# Redesigning a Nanobody Against a Helical Coiled-Coil Protein

A helical surface rich in charged residues poses a chemical dilemma. Covering its nonpolar patches shields them from water, but also risks stripping water from neighboring charges, which then need new partners. The target here, a coiled coil domain-containing protein from Halomonadaceae, presents such a mixture, with acidic and basic side chains lying among alanines and tryptophans.

Target sequence: MNKRDDFIERMKANLEAWNAEIDILAAKAREAGDEARVKYHDDIERLKQRRDETRELLEELQQTSEAAWGTLRQGLEESWERLRKAFADASSHFK

Starting nanobody: QVQLVESGGGLVQAGGSLRLSCAASGSISSINTYGWYRQAPGKQRDFLAVIISDGGAKYADSVKGRFTISRDNAKNTAYLQMNSLKVEDTAVYYCAARLEGGIFFDYWGQGTQVTVSS

The two are predicted to dock like this:
């Protein structure tokens, strides 16, 4: 309803979608062969770590008062951008 | 931008099937990901499925085996085939899209009502 709750709902929806996309990328890495799987293992684990960090920020935002929400919102958006960039870099290897 | 319009909703008896469509229009250069969500009155929005540009798909456990997401890139359209429908599937179903290079599902449809009667 209000802008804060709407933002949180959208971010939850996006987190669920990114979780699924990371799983799809991980499956591609397994199918690409042993050398590719080993080479990109750290990239996939880094993506999962960025996803977990983003989830934790979103959970904190859900518990935060309106007065502090703007700072946490900015931090969450920055965390999403780092996740997007890491995903784009990792996925470019598999086309 | 991009506009998404869902269609195919309606009333169906439990055990039945429906196929939802999500037509994308506007300045469409490349949609990386389509997603399907649903929301029942008084509940949080539920994730159902995503499909990426090459056809890779992932489903929520609650619908795996019953729902199938697909896409037709030539028509800029995504689909959700829903089989073995249950009363619990009653909700407004939303399509969402994320462009290549984008961070978020920035584009959402208005939703289409699906009602499953016993």
């Amino acid at each position: 309803m209000n802008k804060r709750d709407d933002f949180i709902e959208r971010m939850k929806a996006n987190l669920e979608a990114w979780n699924a996309e990371i799983d799809i990328l991980a499956a591609k890495a397994r199918e690409a062969g042993d050398e590719a799987r080993v080479k990109y293992h750290d990239d996939i684990e880094r993506l999962k770590q960025r996803r977990d960090e983003t989830r934790e920020l979103l959970e904190e935002l859900q518990q935060t008062s309106e007065a502090a929400w703007g700072t946490l919102r900015q931090g969450l958006e920055e965390s999403w951008e780092r996740l997007r960039k890491a995903f784009a870099d990792a996925s470019s290897h598999f086309k | 931008q991009v506009q998404l319009v869902e269609s195919g909703g309606g009333l169906v008896q439990a055990g039945g099937s429906l196929r939802l469509s999500c037509a994308a229009s506007g300045s469409i250069s490349s949609i990386n990901t389509y997603g399907w969500y649903r929301q029942a009155p008084g509940k949080q929005r539920d994730f159902l499925a995503v499909i990426i540009s090459d056809g890779g798909a992932k489903y929520a456990d609650s619908v795996k085996g019953r729902f199938t997401i697909s896409r037709d890139n030539a028509k800029n359209t995504a689909y959700l085939q829903m089989n073995s429908l249950k009363v619990e599937d009653t909700a407004v179903y939303y399509c969402a899209a994320r462009l290549e290079g984008g961070i978020f599902f920035d584009y959402w449809g208005q939703g289409t009502q699906v009602t499953v009667s016993s």

All structures and changes in binding described here come from computation, not experiment. Residues are numbered sequentially along each chain, without an antibody numbering scheme.

In the starting model, the binder's Thr33 in CDR1 and Arg98 in CDR3 meet target Glu21. CDR2 lies against target Ile24 and forms salt bridges to Asp23 and Lys28, while CDR3 reaches target Met11, Asn14, Trp18 and Trp80. Each candidate is built from, and compared with, the best design so far, called the incumbent.

## T33H and G56V

With T33H and G56V, predicted binding is much weaker. Binder Thr33 normally hydrogen-bonds to target Glu21, while Gly56 only grazes target Ile24. The candidate yields no reliable model of the complex, so neither replacement can be singled out, and both are discarded.

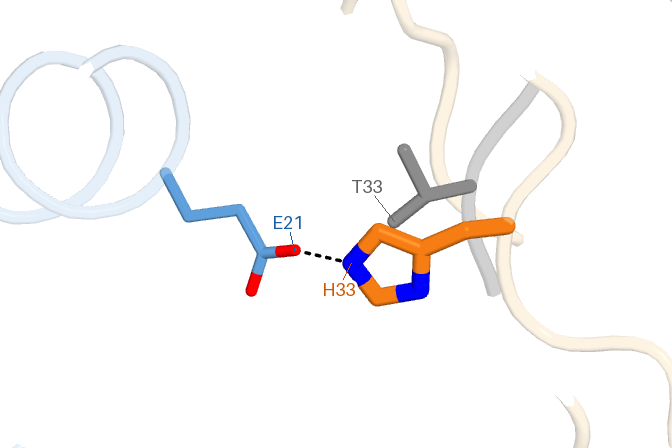
T33H beside target Glu21, with the old side chain in gray, the new one in orange and the target in blue. The close-ups each come from a single predicted structure, whose polar contacts are dashed; a bond that most other predictions lack is treated as absent in the text.

## G56W

The lone replacement G56W is expected to enhance affinity. Where glycine offers no side chain, this CDR2 tryptophan lies against target Ile24, Ala27, Lys28 and Glu31. Its broad ring probably covers nonpolar surface, including the hydrocarbon stems of the charged residues. This candidate becomes the incumbent.

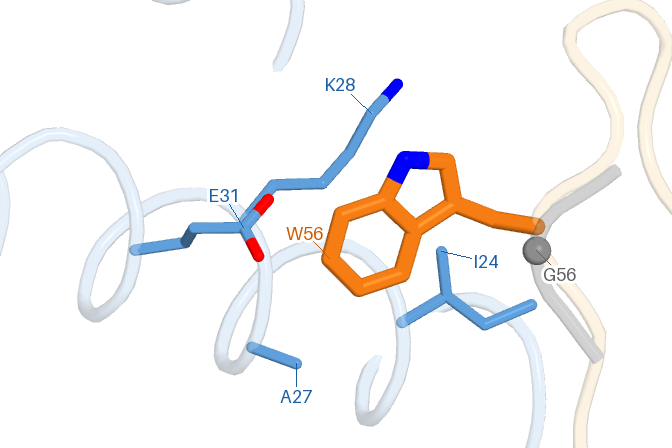
G56W with target Ile24, Ala27, Lys28 and Glu31.

## T33I and K58R

Predicted affinity decreases when T33I is paired with K58R. Binder Ile33 still touches target Glu21 but lacks threonine's hydrogen-bonding hydroxyl. In CDR2, Arg58 preserves the salt bridge to target Asp23 yet loses Ile24, and framework Phe47 leaves target Ala20. Either replacement could be responsible, and neither is kept.

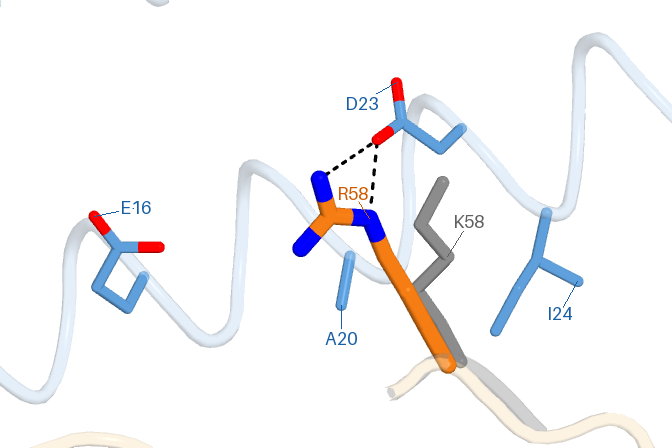
K58R with target Glu16, Ala20, Asp23 and Ile24.

## W56H and R98N

Together, W56H and R98N are expected to reduce affinity sharply. Histidine shrinks the binder's ring at position 56, and asparagine removes the positive charge facing target Glu21. No dependable binding arrangement emerges to separate these effects. The incumbent stays.

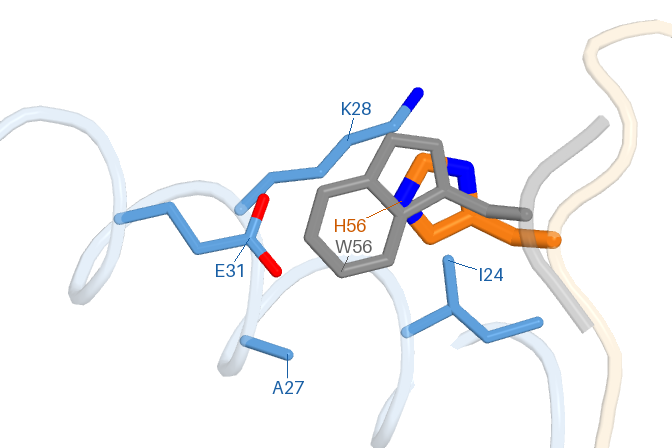
W56H with target Ile24, Ala27, Lys28 and Glu31.

## D54N

For D54N, predicted binding is weaker. Binder Asp54 in CDR2 forms a salt bridge with target Lys28, whereas the similarly shaped but neutral asparagine finds no lasting partner. Nearby Trp56 also loses target Ala27 and Glu31. A new backbone hydrogen bond from binder Ile103 to target Trp80 apparently cannot compensate, and Asp54 is retained.

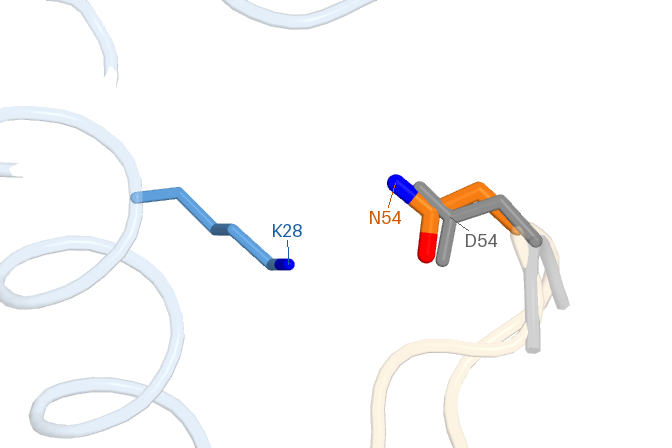
D54N beside target Lys28.

## R98S

R98S causes a large decrease in predicted affinity. The binder's arginine both rests against target Trp18 and pairs with Glu21, and the short, neutral serine does neither. Losses spread to binder Thr33, Val50 and the Ile103 backbone, suggesting that arginine helps seat the surrounding interface. The incumbent is unchanged.

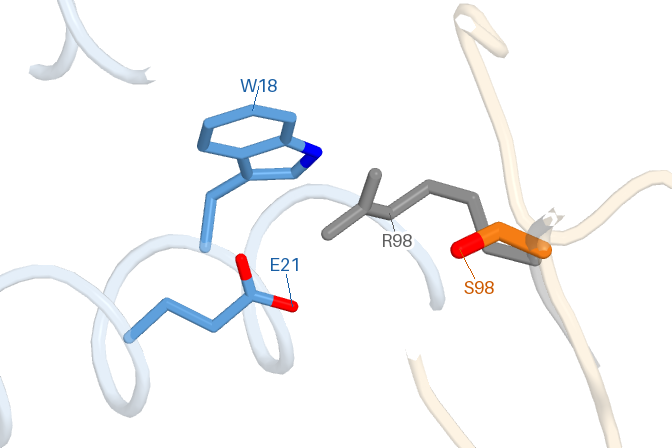
R98S with target Trp18 and Glu21.

## N32S, V50D, I52L and F104L

Combining N32S, V50D, I52L and F104L makes predicted binding far weaker, and no trustworthy complex is obtained. V50D is a plausible suspect, since it puts a charge where the binder's valine meets the methyl group of target Ala17. The other replacements are chemically milder, but their effects cannot be separated. The set is dropped.

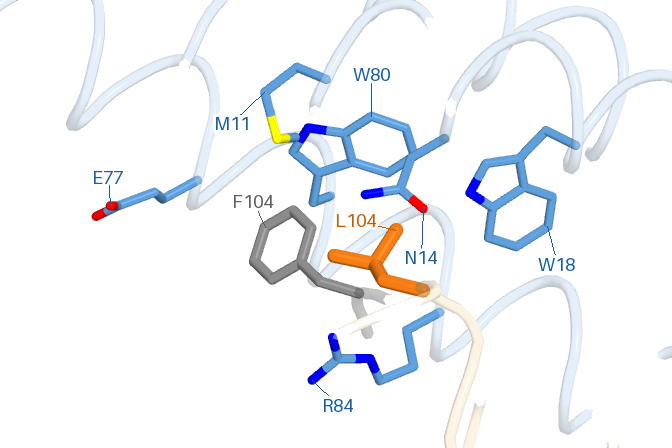
F104L with target Met11, Asn14, Trp18, Glu77, Trp80 and Arg84.

## T33N

On its own, T33N is expected to reduce affinity. Binder Asn33 keeps a hydrogen bond to target Glu21 but loses threonine's close packing against it. Binder Val50 also leaves target Ala17, although the Ile103 backbone gains a bond to target Trp80. Shape seems to matter alongside hydrogen bonding, and Thr33 remains.

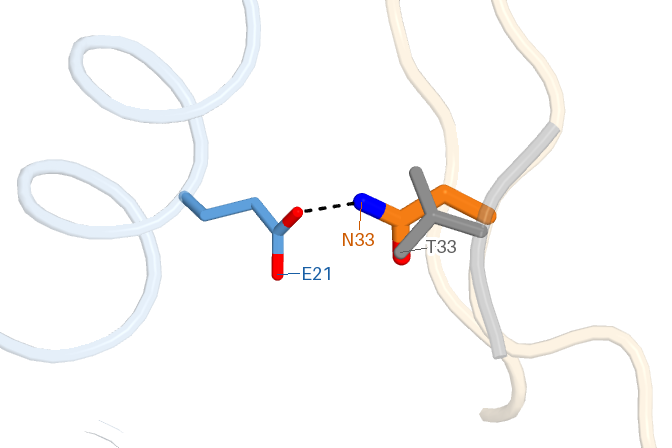
T33N beside target Glu21.

## T33A, A57K, K58S and G102P

Predicted affinity decreases with T33A, A57K, K58S and G102P. Binder Ala33 no longer engages target Glu21, and Ser58 gives up the salt bridge to target Asp23. Lys57 and Pro102, like their predecessors, only skim the target. Contacts around target Trp18 also rearrange, with the binder losing Arg98 packing and the Ile103 backbone bond. No single cause is isolated, and the incumbent stands.

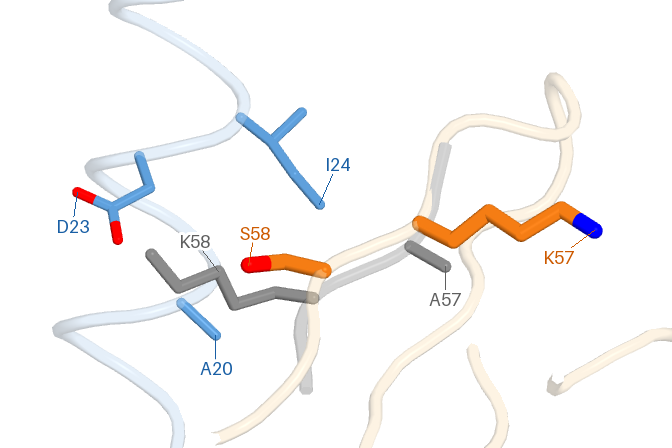
K58S and A57K with target Ala20, Asp23 and Ile24.

## R98Q

With R98Q, predicted binding is much weaker. The binder's glutamine hydrogen-bonds to target Glu21, but forms no salt bridge and loses contact with Trp18. Taken with the serine result, this suggests that polarity alone cannot substitute for arginine's charge and reach. Arg98 is kept.

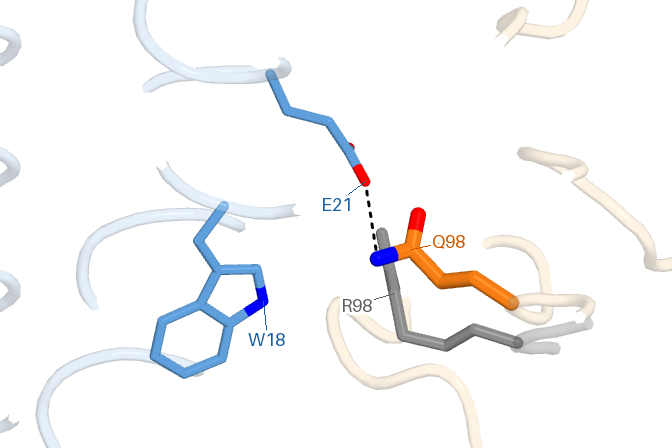
R98Q with target Trp18 and Glu21.

## I103V and F104L

The CDR3 pair I103V and F104L increases predicted affinity. Binder Val103 retains the backbone hydrogen bond to target Trp18 and the packing against Trp80 and Arg84, giving up only Glu81. Leu104 meets the same target residues as phenylalanine: Met11, Asn14 and Trp80. Smaller nonpolar groups may fit more comfortably, although the contacts themselves do not explain the gain. Both replacements enter the incumbent.

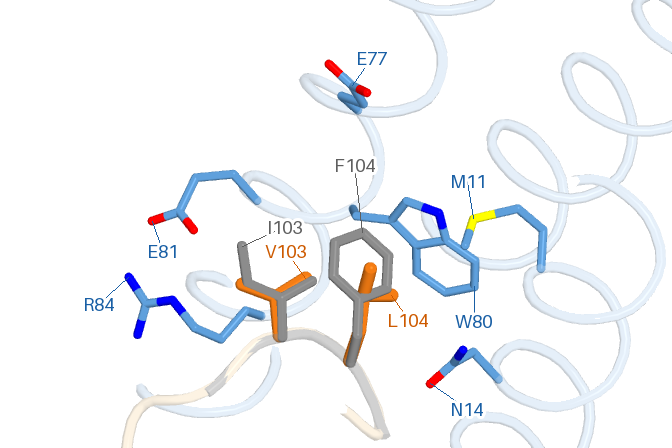
I103V and F104L with target Met11, Asn14, Glu77, Trp80, Glu81 and Arg84.

## T33W and W56A

T33W with W56A is expected to reduce affinity greatly. Binder Trp33 touches target Ala17, Trp18 and Glu21 and keeps a hydrogen bond to the glutamate. Ala56, however, reaches only target Ile24, and binder Phe47 and Ile52 lose contacts. Removing the ring at 56 probably hurts, and bulk at 33 may displace its neighbors. Neither replacement is adopted.

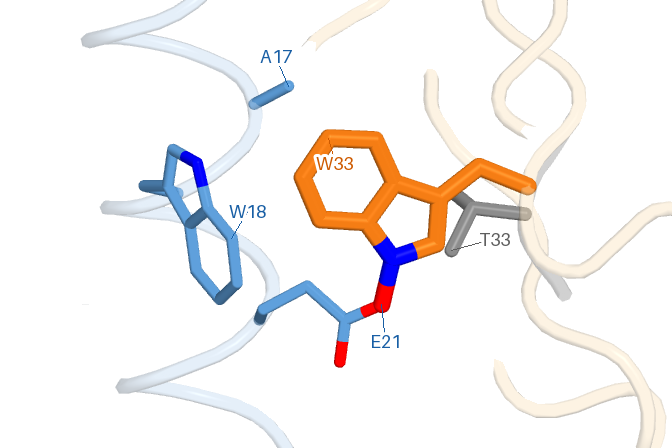
T33W with target Ala17, Trp18 and Glu21.

## N32G, W56G, V103G and L104D

Predicted binding is weaker for N32G, W56G, V103G and L104D together. The nanobody adopts a different pose, in which its Gly103 backbone and Asp104 side chain engage target Arg51 and Gly56 has no stable contact. Removing so much nonpolar surface plausibly undermines the original arrangement, so the new salt bridge says little about the original site. The incumbent holds.

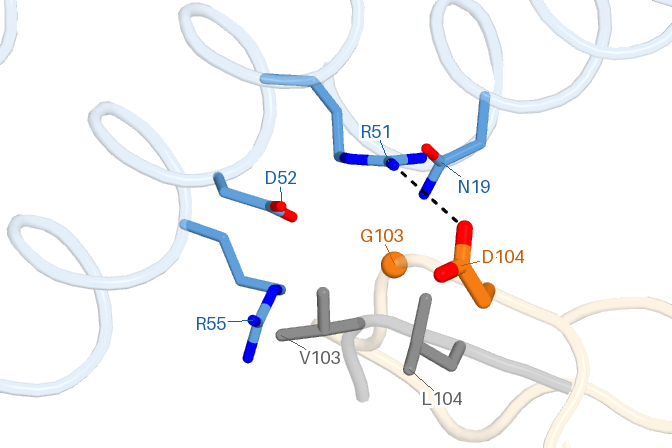
V103G and L104D with target Asn19, Arg51, Asp52 and Arg55, with the old binder superimposed on the new pose.

## A57T and V103G

A candidate carrying A57T and V103G shows decreased predicted affinity. Binder position 57 still only brushes target Ile24. Gly103 preserves the backbone hydrogen bond to target Trp18 but has no side chain to lay against Trp80 and Arg84. That lost packing is the likelier cause, and both replacements are set aside.

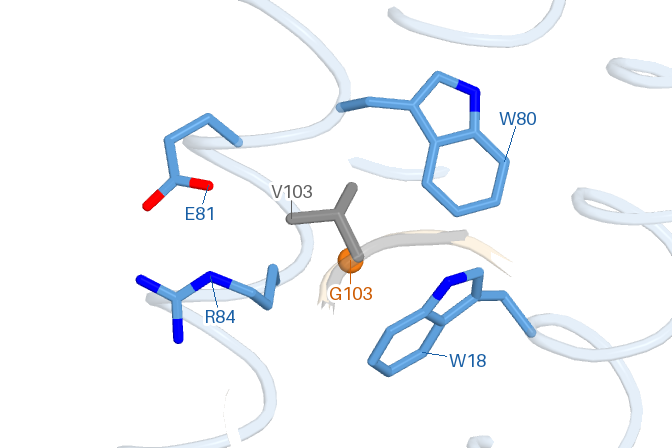
V103G with target Trp18, Trp80, Glu81 and Arg84.

## N32D, D54W, A57P and K58N

With N32D, D54W, A57P and K58N, predicted binding is stronger. Binder Trp54 trades the salt bridge with target Lys28 for packing against Ser91 and Lys95, a compensation that Asn54 lacks. Asn58 gives up target Asp23 but hydrogen-bonds to the Ala20 backbone and keeps touching Ala20 and Ile24. Asp32 and Pro57 make little or no contact.

Binder Trp56 shifts from target Ala27 and Glu31 to Phe94, while Phe47 and Val50 extend their coverage of target Ala17 and Ala20, and Trp108 leaves target Ala13. The new packing may outweigh the lost salt bridges, but the credit belongs to the set, which passes whole into the incumbent.

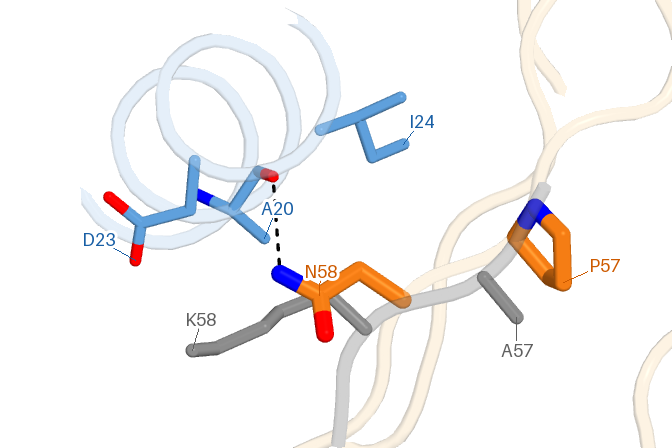
K58N and A57P with target Ala20, Asp23 and Ile24.

## L104P

Predicted affinity decreases steeply with L104P. The binder's proline makes a backbone hydrogen bond to target Asn14 and touches Trp18, but abandons Met11 and Trp80. Neighboring Val103 loses its backbone bond to target Trp18. Proline's constrained ring probably reshapes the loop while leaving leucine's space unfilled. Leu104 stays.

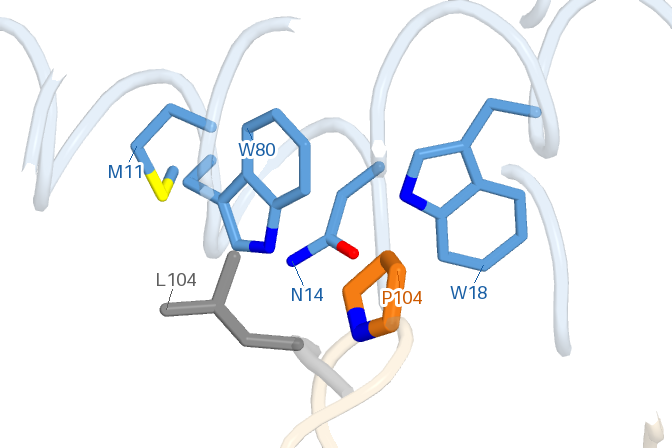
L104P with target Met11, Asn14, Trp18 and Trp80.

## P57G, N58H, V103L and L104I

The set P57G, N58H, V103L and L104I is expected to reduce affinity substantially. Binder His58 touches target Asp23 but loses the hydrogen bond to the Ala20 backbone, and Gly57 may loosen CDR2. Binder Phe47 and Val50 also lose alanine contacts. Leu103 and Ile104 retain their predecessors' partners, so the contacts only partly account for so large a change. The incumbent is retained.

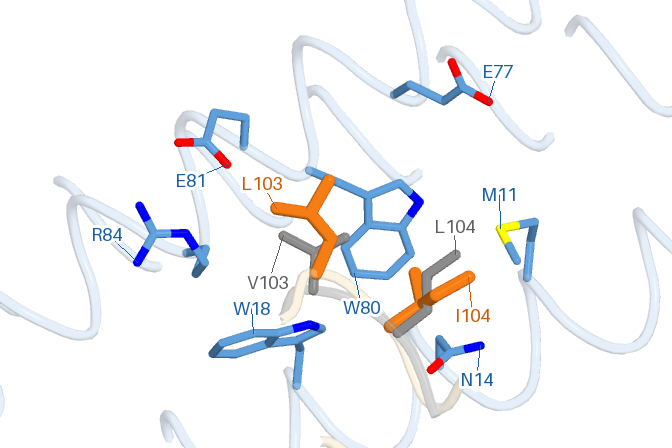
V103L and L104I with target Met11, Asn14, Trp18, Glu77, Trp80, Glu81 and Arg84.

## W54N, P57T, G101L and L104D

For W54N, P57T, G101L and L104D, predicted binding is far weaker. The binder loses the ring that meets target Ser91 and Lys95, and acquires a charge where leucine meets target Met11 and Trp80. Without a credible model of the complex, these remain only possible causes. None of the replacements is kept.

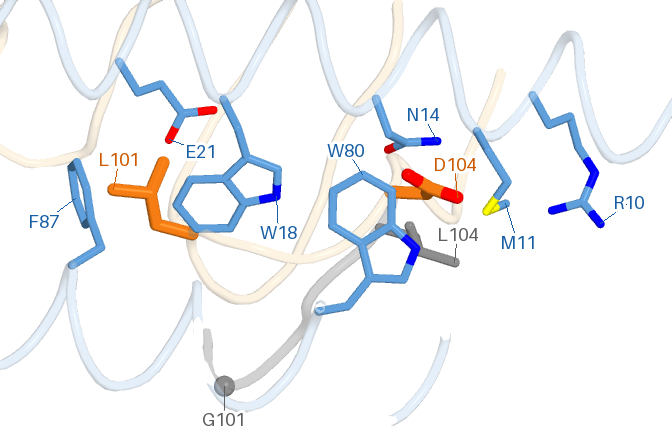
L104D and G101L with target Arg10, Met11, Asn14, Trp18, Glu21, Trp80 and Phe87, with the candidate superimposed on the incumbent's pose.

## G102R and L104E

G102R and L104E bring a large decrease in predicted affinity. Binder Arg102 remains peripheral. Glu104 forms a salt bridge with target Arg10 but loses Trp80, while binder Thr33 disengages from target Glu21 and Val50 from Ala17. The ion pair apparently cannot repay these losses, and the candidate is passed over.

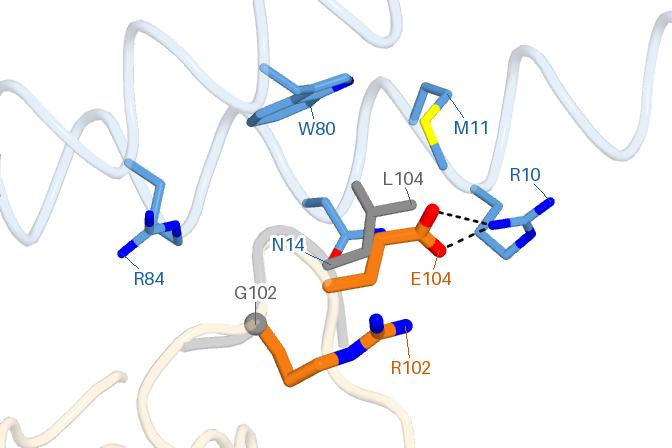
L104E and G102R with target Arg10, Met11, Asn14, Trp80 and Arg84.

## The final design

The best design carries N32D, D54W, G56W, A57P, K58N, I103V and F104L. Its predicted binding is much stronger than that of the starting nanobody, and its interface is modelled with confidence.

Final nanobody: QVQLVESGGGLVQAGGSLRLSCAASGSISSIDTYGWYRQAPGKQRDFLAVIISWGWPNYADSVKGRFTISRDNAKNTAYLQMNSLKVEDTAVYYCAARLEGGVLFDYWGQGTQVTVSS

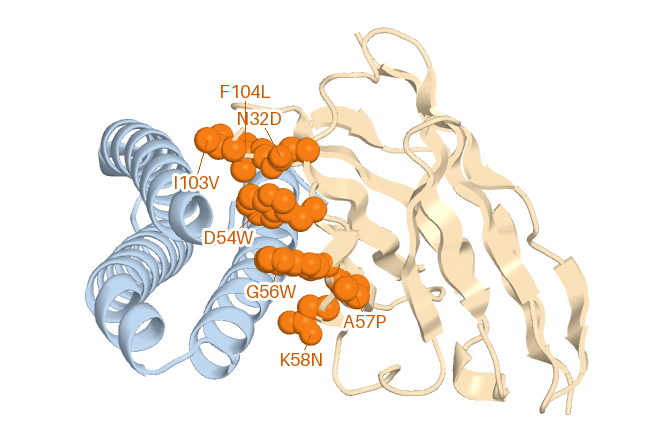
The final complex, with the target in pale blue, the binder in pale orange and side chains that differ from the start as orange spheres.

## What this target wants from a binder

The predictions favor a precise polar center surrounded by nonpolar packing. At the center, binder Arg98 supplies a long, positive side chain for target Glu21 and Trp18, while Thr33 offers Glu21 both a hydroxyl and a compact shape.

In CDR2, they favor tryptophan at 56, covering target Ile24, Lys28 and Phe94. Trp54, Pro57 and Asn58 are favored as a group, along with Asp32 in CDR1. In CDR3, the preferred pair is the modestly sized, nonpolar Val103 and Leu104 against target Trp80, with backbone hydrogen bonds from binder residues 103 and 105 to target Trp18 and Asn14. Binder Tyr37, Phe47, Val50 and Ile52 cover the alanine-rich helix face, though none is tested alone.

The predictions disfavor neutralizing binder position 98, replacing Thr33, shrinking Trp56, and surrendering the salt bridge at 54 without new packing in return. Proline at 104 is also disfavored, as is every candidate with glycine at 103 or an acidic residue at 104.